The target is a DUF6265 domain-containing protein from an unclassified Sphingomonas.

Target sequence: MPLAATGSDDNTGLPEWLAGRWCGADGPQGQTCETWQQAAGGTMLGTSQTVKDGKTVAFEFLRITLEGGIAVYLPQPGGNPPVPFRAVAGKEGVTFVNAAHDYPQRIQYRRVSDMLTAEISLADGSKAMRWTFNRVH

Starting binder: MDKFEKELIEELNKVFEETKDEDDLEKSFNEFGEAAGNVARARLEDQGKMLLPRDELGEFMYKVIRAYQKYLAAGAGDREKFIQDVWDLIKAQ

The predicted pose of the binder on its target:
Amino acid sequence: MPLAATGSDDNTGLPEWLAGRWCGADGPQGQTCETWQQAAGGTMLGTSQTVKDGKTVAFEFLRITLEGGIAVYLPQPGGNPPVPFRAVAGKEGVTFVNAAHDYPQRIQYRRVSDMLTAEISLADGSKAMRWTFNRVH
Amino acid sequence: MDKFEKELIEELNKVFEETKDEDDLEKSFNEFGEAAGNVARARLEDQGKMLLPRDELGEFMYKVIRAYQKYLAAGAGDREKFIQDVWDLIKAQ
Repeated sequence: MPLAATGSDDNTGLPEWLAGRWCGADGPQGQTCETWQQAAGGTMLGTSQTVKDGKTVAFEFLRITLEGGIAVYLPQPGGNPPVPFRAVAGKEGVTFVNAAHDYPQRIQYRRVSDMLTAEISLADGSKAMRWTFNRVH
Repeated sequence: MDKFEKELIEELNKVFEETKDEDDLEKSFNEFGEAAGNVARARLEDQGKMLLPRDELGEFMYKVIRAYQKYLAAGAGDREKFIQDVWDLIKAQ
């Protein structure tokens, strides 16, 4: 059995398929794009930005990092301190949970080809709200 | 009366009429949450403030849904209290 390559870039467990630029439909509330950098150093960095009428009207800093080999999603809406959500086992995409949070308690990203869906909900999946994005090349 | 409070009253009363015969509570939850969210974002925009990003909008809409659930649990008799509770949530943004 060959020795695994070792280094500072052990990204095992990160949802590397998120990497890219993903934009929703342009509409009366503006257009939201999420951008995720390629994994490096056990972390994926991201942003979410909504632009309306040529101005940034909402933003978040985002990261997914490894803590003890488990992916942890750290959203910072408006740059505010994050509430962490930890990855759980699942069959589609990646699901992050914090059952102690009031709402959301569950955040899921799912990718099908060039379509990305972000969903937030209670831990049991109820009260779900969804956003759909297309990959920008 | 504050123009956004007036707008909220008008929009939530429309949702009440649109949902009065609706048996699917999830549909009603979503319509109240979305109507309130639109007013909240319009008020923030008028104030020159950042709008709510995804997770904060979701949290706000969830609070509106909880207020509606409390209204239903109380017998669905006091629309004015529900609307006031939602207005208080909007003012807190």

Every structure and binding outcome here comes from computation rather than experiment.

The starting binder is our first template, the best design so far, and the first step gives it E26→L and F29→M in helix 2. Predicted affinity falls sharply. E26 forms a salt bridge with target K127 and F29 rests against it, but the variant cannot be placed reliably. Losing the charge may matter, though neither edit is isolated.

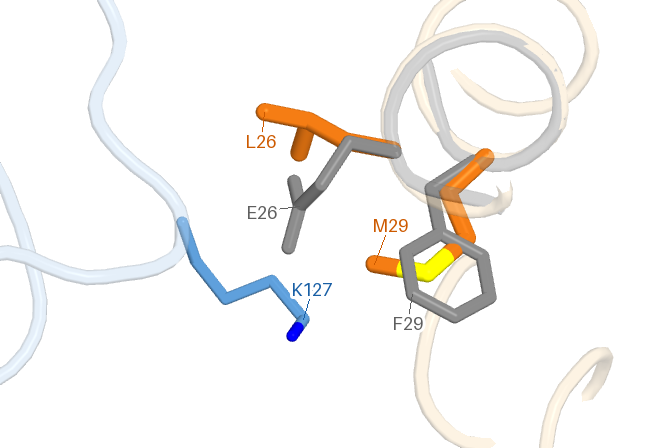
E26→L and F29→M overlaid on the earlier pose near target K127, with old side chains gray, new ones orange and target residues blue. In every panel, a dashed line is a polar contact in that particular model; some don't hold up in repeat predictions, and the text doesn't count them.

With E45→D, also in helix 2, predicted binding is greatly reduced. The glutamate pairs with target K52 while lying near target D53. The variant has no dependable pose, so I can only suggest that aspartate, one methylene shorter, struggles to reach the lysine.

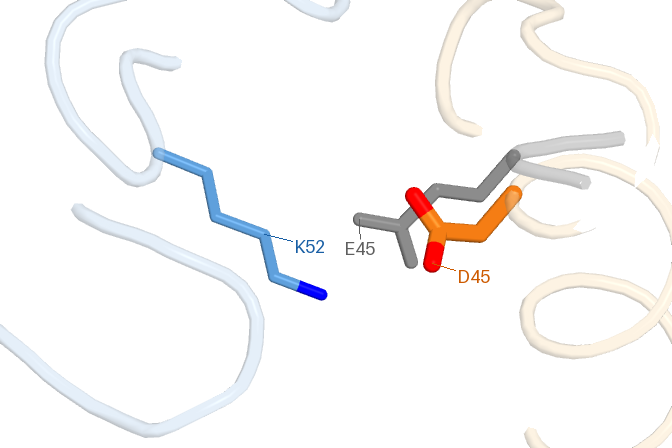
E45→D overlaid on the earlier pose beside target K52.

Next come P53→H in the binder's loop and Y62→V in helix 3. Predicted binding is essentially unchanged. Histidine leaves target P77 and hydrogen-bonds to target S48, while valine loses the tyrosine's contact with target L122. Salt bridges shift elsewhere too, and the gains and losses may cancel.

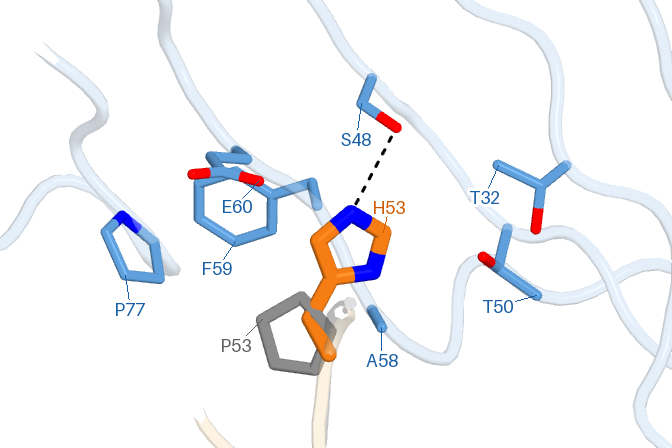
P53→H among target S48, A58, E60 and P77.

The variant carrying P53→K and, in helix 3, M61→V is predicted to bind more weakly. Lysine adds hydrogen bonds to target S48 and T50, and valine still meets target M129, so the contacts offer no clear explanation.

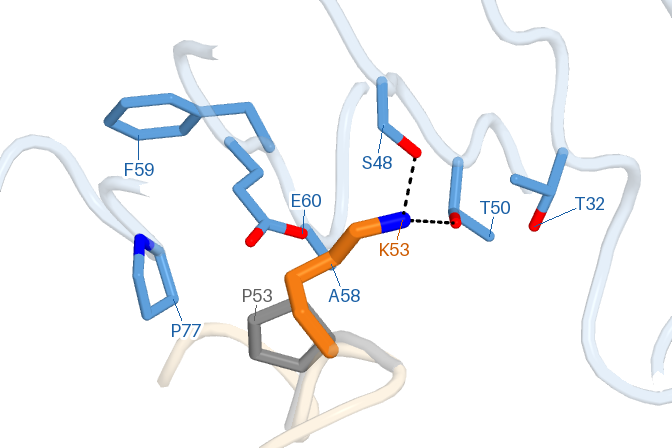
P53→K with target S48, T50, E60 and P77.

When M61→V is paired with E45→Q, predicted affinity falls. Glutamine gives up the salt bridge to target K52, and valine here only grazes target M129. Either loss could contribute, since M61→V is never tested alone.

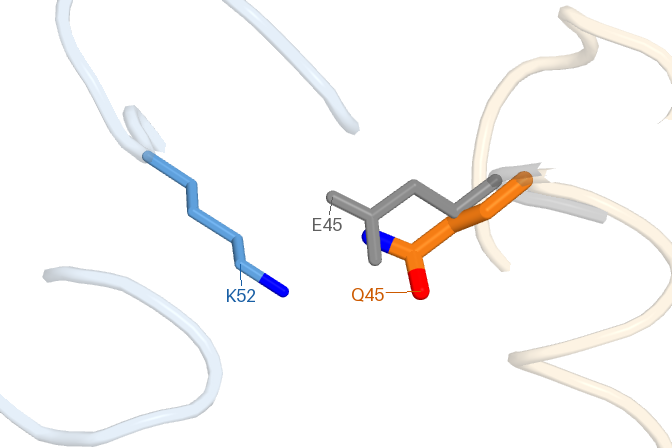
E45→Q beside target K52.

G58→F and Y62→K, both in helix 3, greatly reduce predicted binding. Glycine lies just within reach of target Y103, I120 and M129, and tyrosine leans on target Y103, L122 and K127. No convincing complex emerges. A ring at 58 could crowd the surface, and a lysine at 62 could repel target K127.

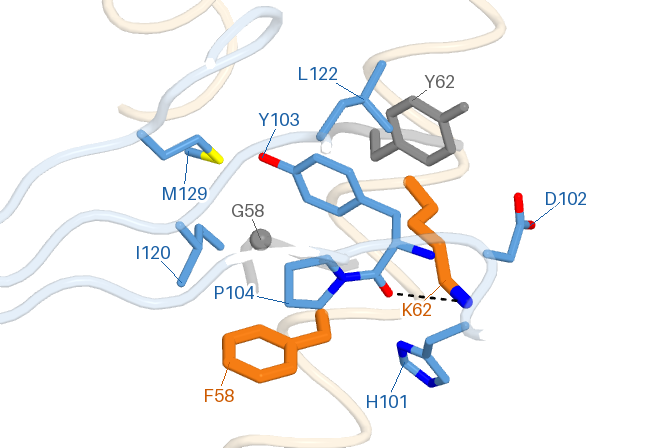
G58→F and Y62→K near target Y103, I120, L122 and M129.

With F29→E alone, predicted binding is improved. The ring that lay against target K127 becomes a carboxylate that forms a salt bridge with it, while binder E26 loses its own bridge. Position 29 seems a good place from which to meet that charge. This variant becomes the template.

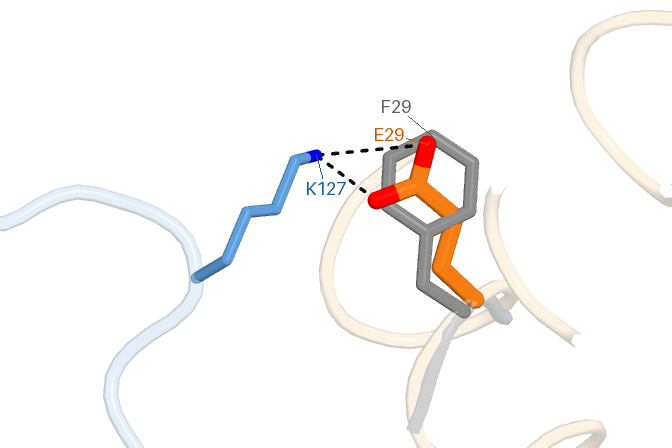
F29→E beside target K127.

R54→F, in helix 3, leaves predicted affinity about level. Arginine bridges to target E34, hydrogen-bonds to target Y73 and Y109, and touches target W131. Phenylalanine instead nestles against target T32, W131 and F133, so aromatic packing apparently makes up for the polar contacts. The template keeps arginine.

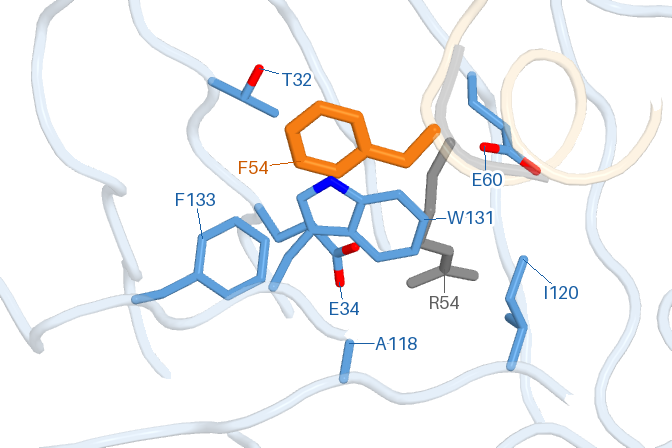
R54→F among target T32, E34, W131 and F133.

The next step combines N30→L and R41→H in helix 2, and predicted affinity rises. Asparagine had no steady partner, and leucine just brushes target A128 and M129. Histidine hydrogen-bonds to target Q29, where the template's arginine only packs. Binder M50 and P53 also gain contact with target A58, so the benefit may be spread out. Both edits enter the template.

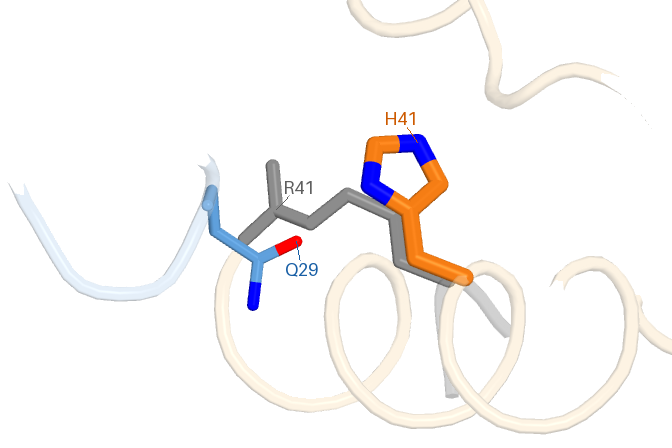
R41→H beside target Q29.

After E29→Q and the loop edit L51→K, predicted binding is reduced. The salt bridge to target K127 becomes a hydrogen bond. Lysine keeps the backbone pairing with target V57 and hydrogen-bonds to target Q29, but it approaches target K52, and binder H41 loses its hydrogen bond. Poorer charge matching at either site could be responsible.

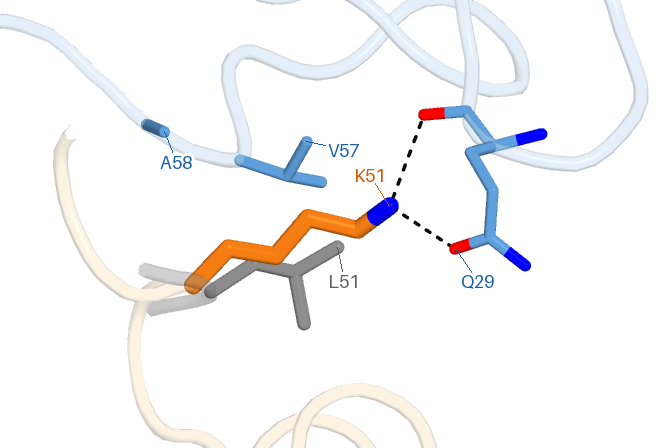
L51→K with target Q29, V57 and A58.

Q69→D, in helix 3, makes no appreciable difference to predicted binding. A glancing contact with target K127 becomes a salt bridge, but binder E29 already pairs with that lysine, which may leave little to gain. The edit is not kept.

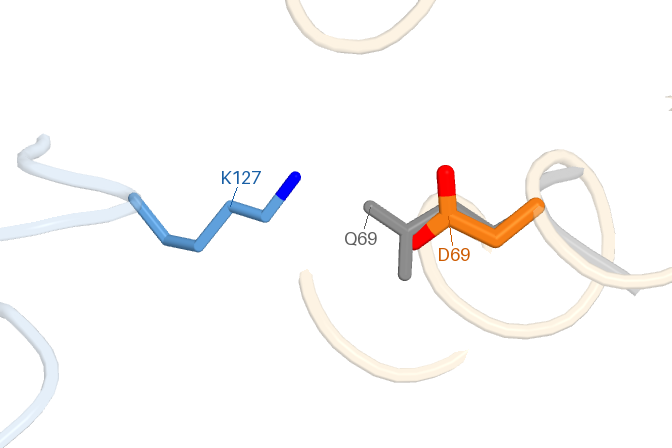
Q69→D beside target K127.

With L51→H and Y62→D, the design is predicted to bind far more weakly. Histidine preserves the contacts with target V57. Aspartate trades the tyrosine's packing for a salt bridge to target K127, while binder E29 loses its bridge and binder H41 its hydrogen bond. Since valine at 62 was tolerated alongside P53→H, I suspect the loss of nonpolar surface there, although histidine may share the blame.

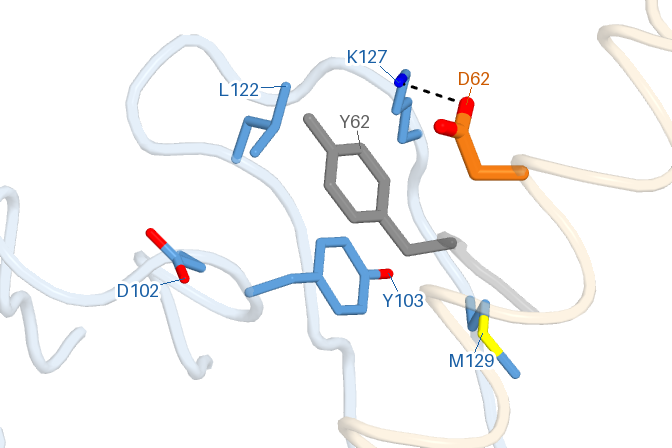
Y62→D among target Y103, L122 and K127.

R54→K and R66→K come together in helix 3, and predicted binding is improved. K54 keeps the bridge to target E34 and the contact with W131, gives up target Y73 and Y109, and adds packing against target A118 and a backbone hydrogen bond to target E60. K66 pairs with target D102, whereas R66 has no steady partner in this template. Binder E26 also regains target K127. The added salt bridges plausibly help, and both edits are carried forward.

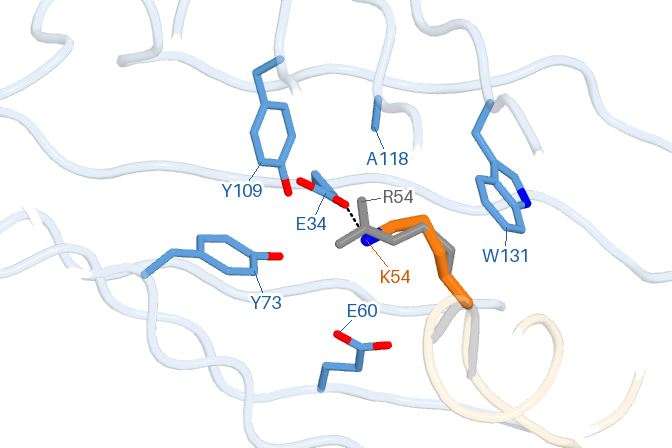
R54→K with target E34, E60, Y73, Y109, A118 and W131.

K54→R with D55→E leaves predicted binding about the same. Arginine recovers the hydrogen bonds to target Y73 and Y109. Glutamate reaches target P75 and P104 but loses the backbone hydrogen bond to target E60 while staying near its negative charge. This hints that lysine is not essential at 54, and the template stands.

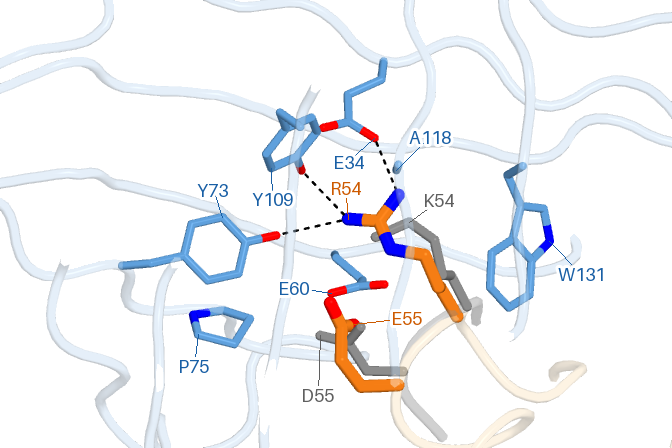
K54→R and D55→E near target E34, E60, Y73, P75 and Y109.

On making P53→N and G58→I, predicted affinity falls. Asparagine exchanges proline's packing against target A58 and P77 for a hydrogen bond to the backbone of target F59. Isoleucine presses against target Y103, I120 and W131, while binder K54 loses target W131 and binder Y62 loses target L122. Bulk at 58 may displace its neighbours, which would fit the phenylalanine variant too.

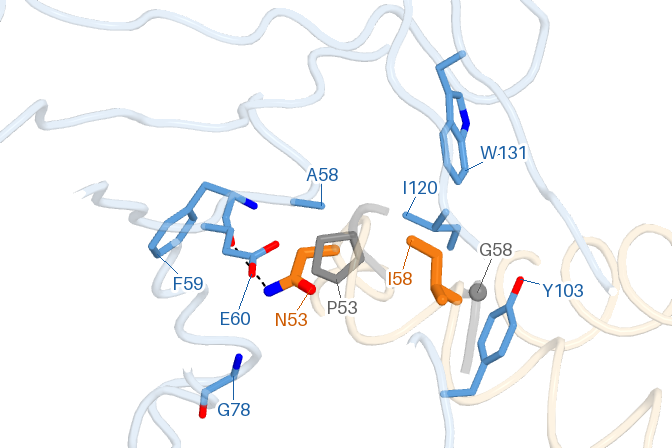
P53→N and G58→I with target A58, F59, Y103, I120 and W131.

The variant with E29→M and L30→I is predicted to bind more weakly. Isoleucine sits more fully against target M129, but methionine offers target K127 only packing in place of a salt bridge. Together with the phenylalanine and glutamine variants, this suggests that charge is what counts at binder position 29.

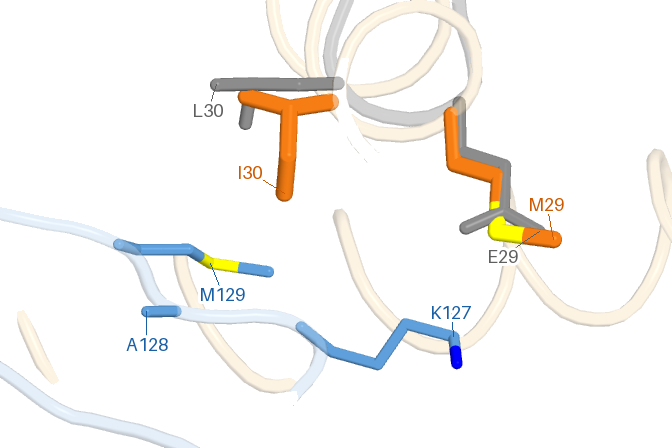
E29→M and L30→I near target K127, A128 and M129.

With M50→L in the loop and D55→A, predicted affinity holds roughly steady. Leucine retains target V57 and F59 but lets go of T56 and A58. Alanine removes a negative charge beside target E60, and the backbone hydrogen bond to it is also lost. Relief from repulsion may offset the missing contacts, and neither edit is kept.

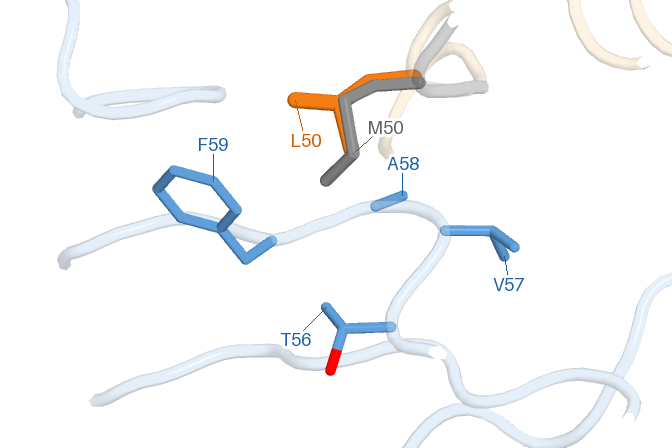
M50→L along target T56, V57, A58 and F59.

The best design overall carries F29→E, N30→L, R41→H, R54→K and R66→K, and is predicted to bind far more tightly than the start, with a confidently modelled interface.

Final binder: MDKFEKELIEELNKVFEETKDEDDLEKSELEFGEAAGNVAHARLEDQGKMLLPKDELGEFMYKVIKAYQKYLAAGAGDREKFIQDVWDLIKAQ

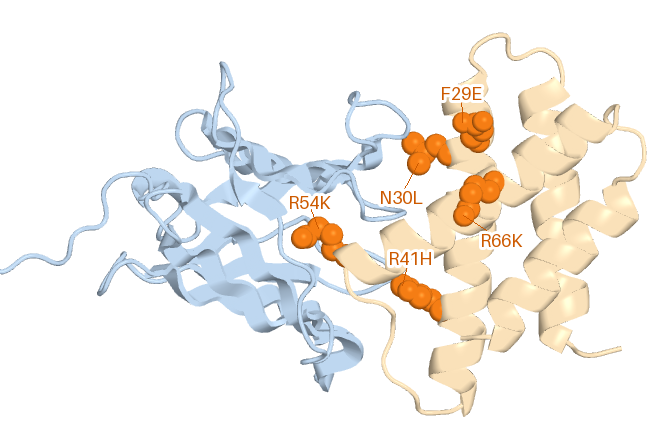
The final complex, with the target pale blue, the binder pale orange and side chains that differ from the start as orange spheres.

The predictions favor a binder that answers this target's charges: glutamates at 26 and 29 for target K127, a glutamate at 45 for target K52, and lysines at 54 and 66 for target E34 and D102. The evidence is cleanest at 29 and 45, where single edits change the outcome, while 54 also accepts arginine or phenylalanine. Histidine at 41, introduced together with leucine at 30, supplies a hydrogen bond to target Q29.

They also favor nonpolar side chains in the binder's loop, with M50, L51 and P53 lying along the target strand from T56 to E60 and L51 pairing backbone to backbone with target V57. In helix 3, binder M61 covers target M129, and binder Y62 covers target Y103 and L122. The changes to avoid, judging mostly from paired edits, are shortening or neutralizing binder E45, removing the charge at 29, adding bulk at 58 and placing a charge at 62. An extra hydrogen bond or salt bridge does not by itself ensure better predicted binding.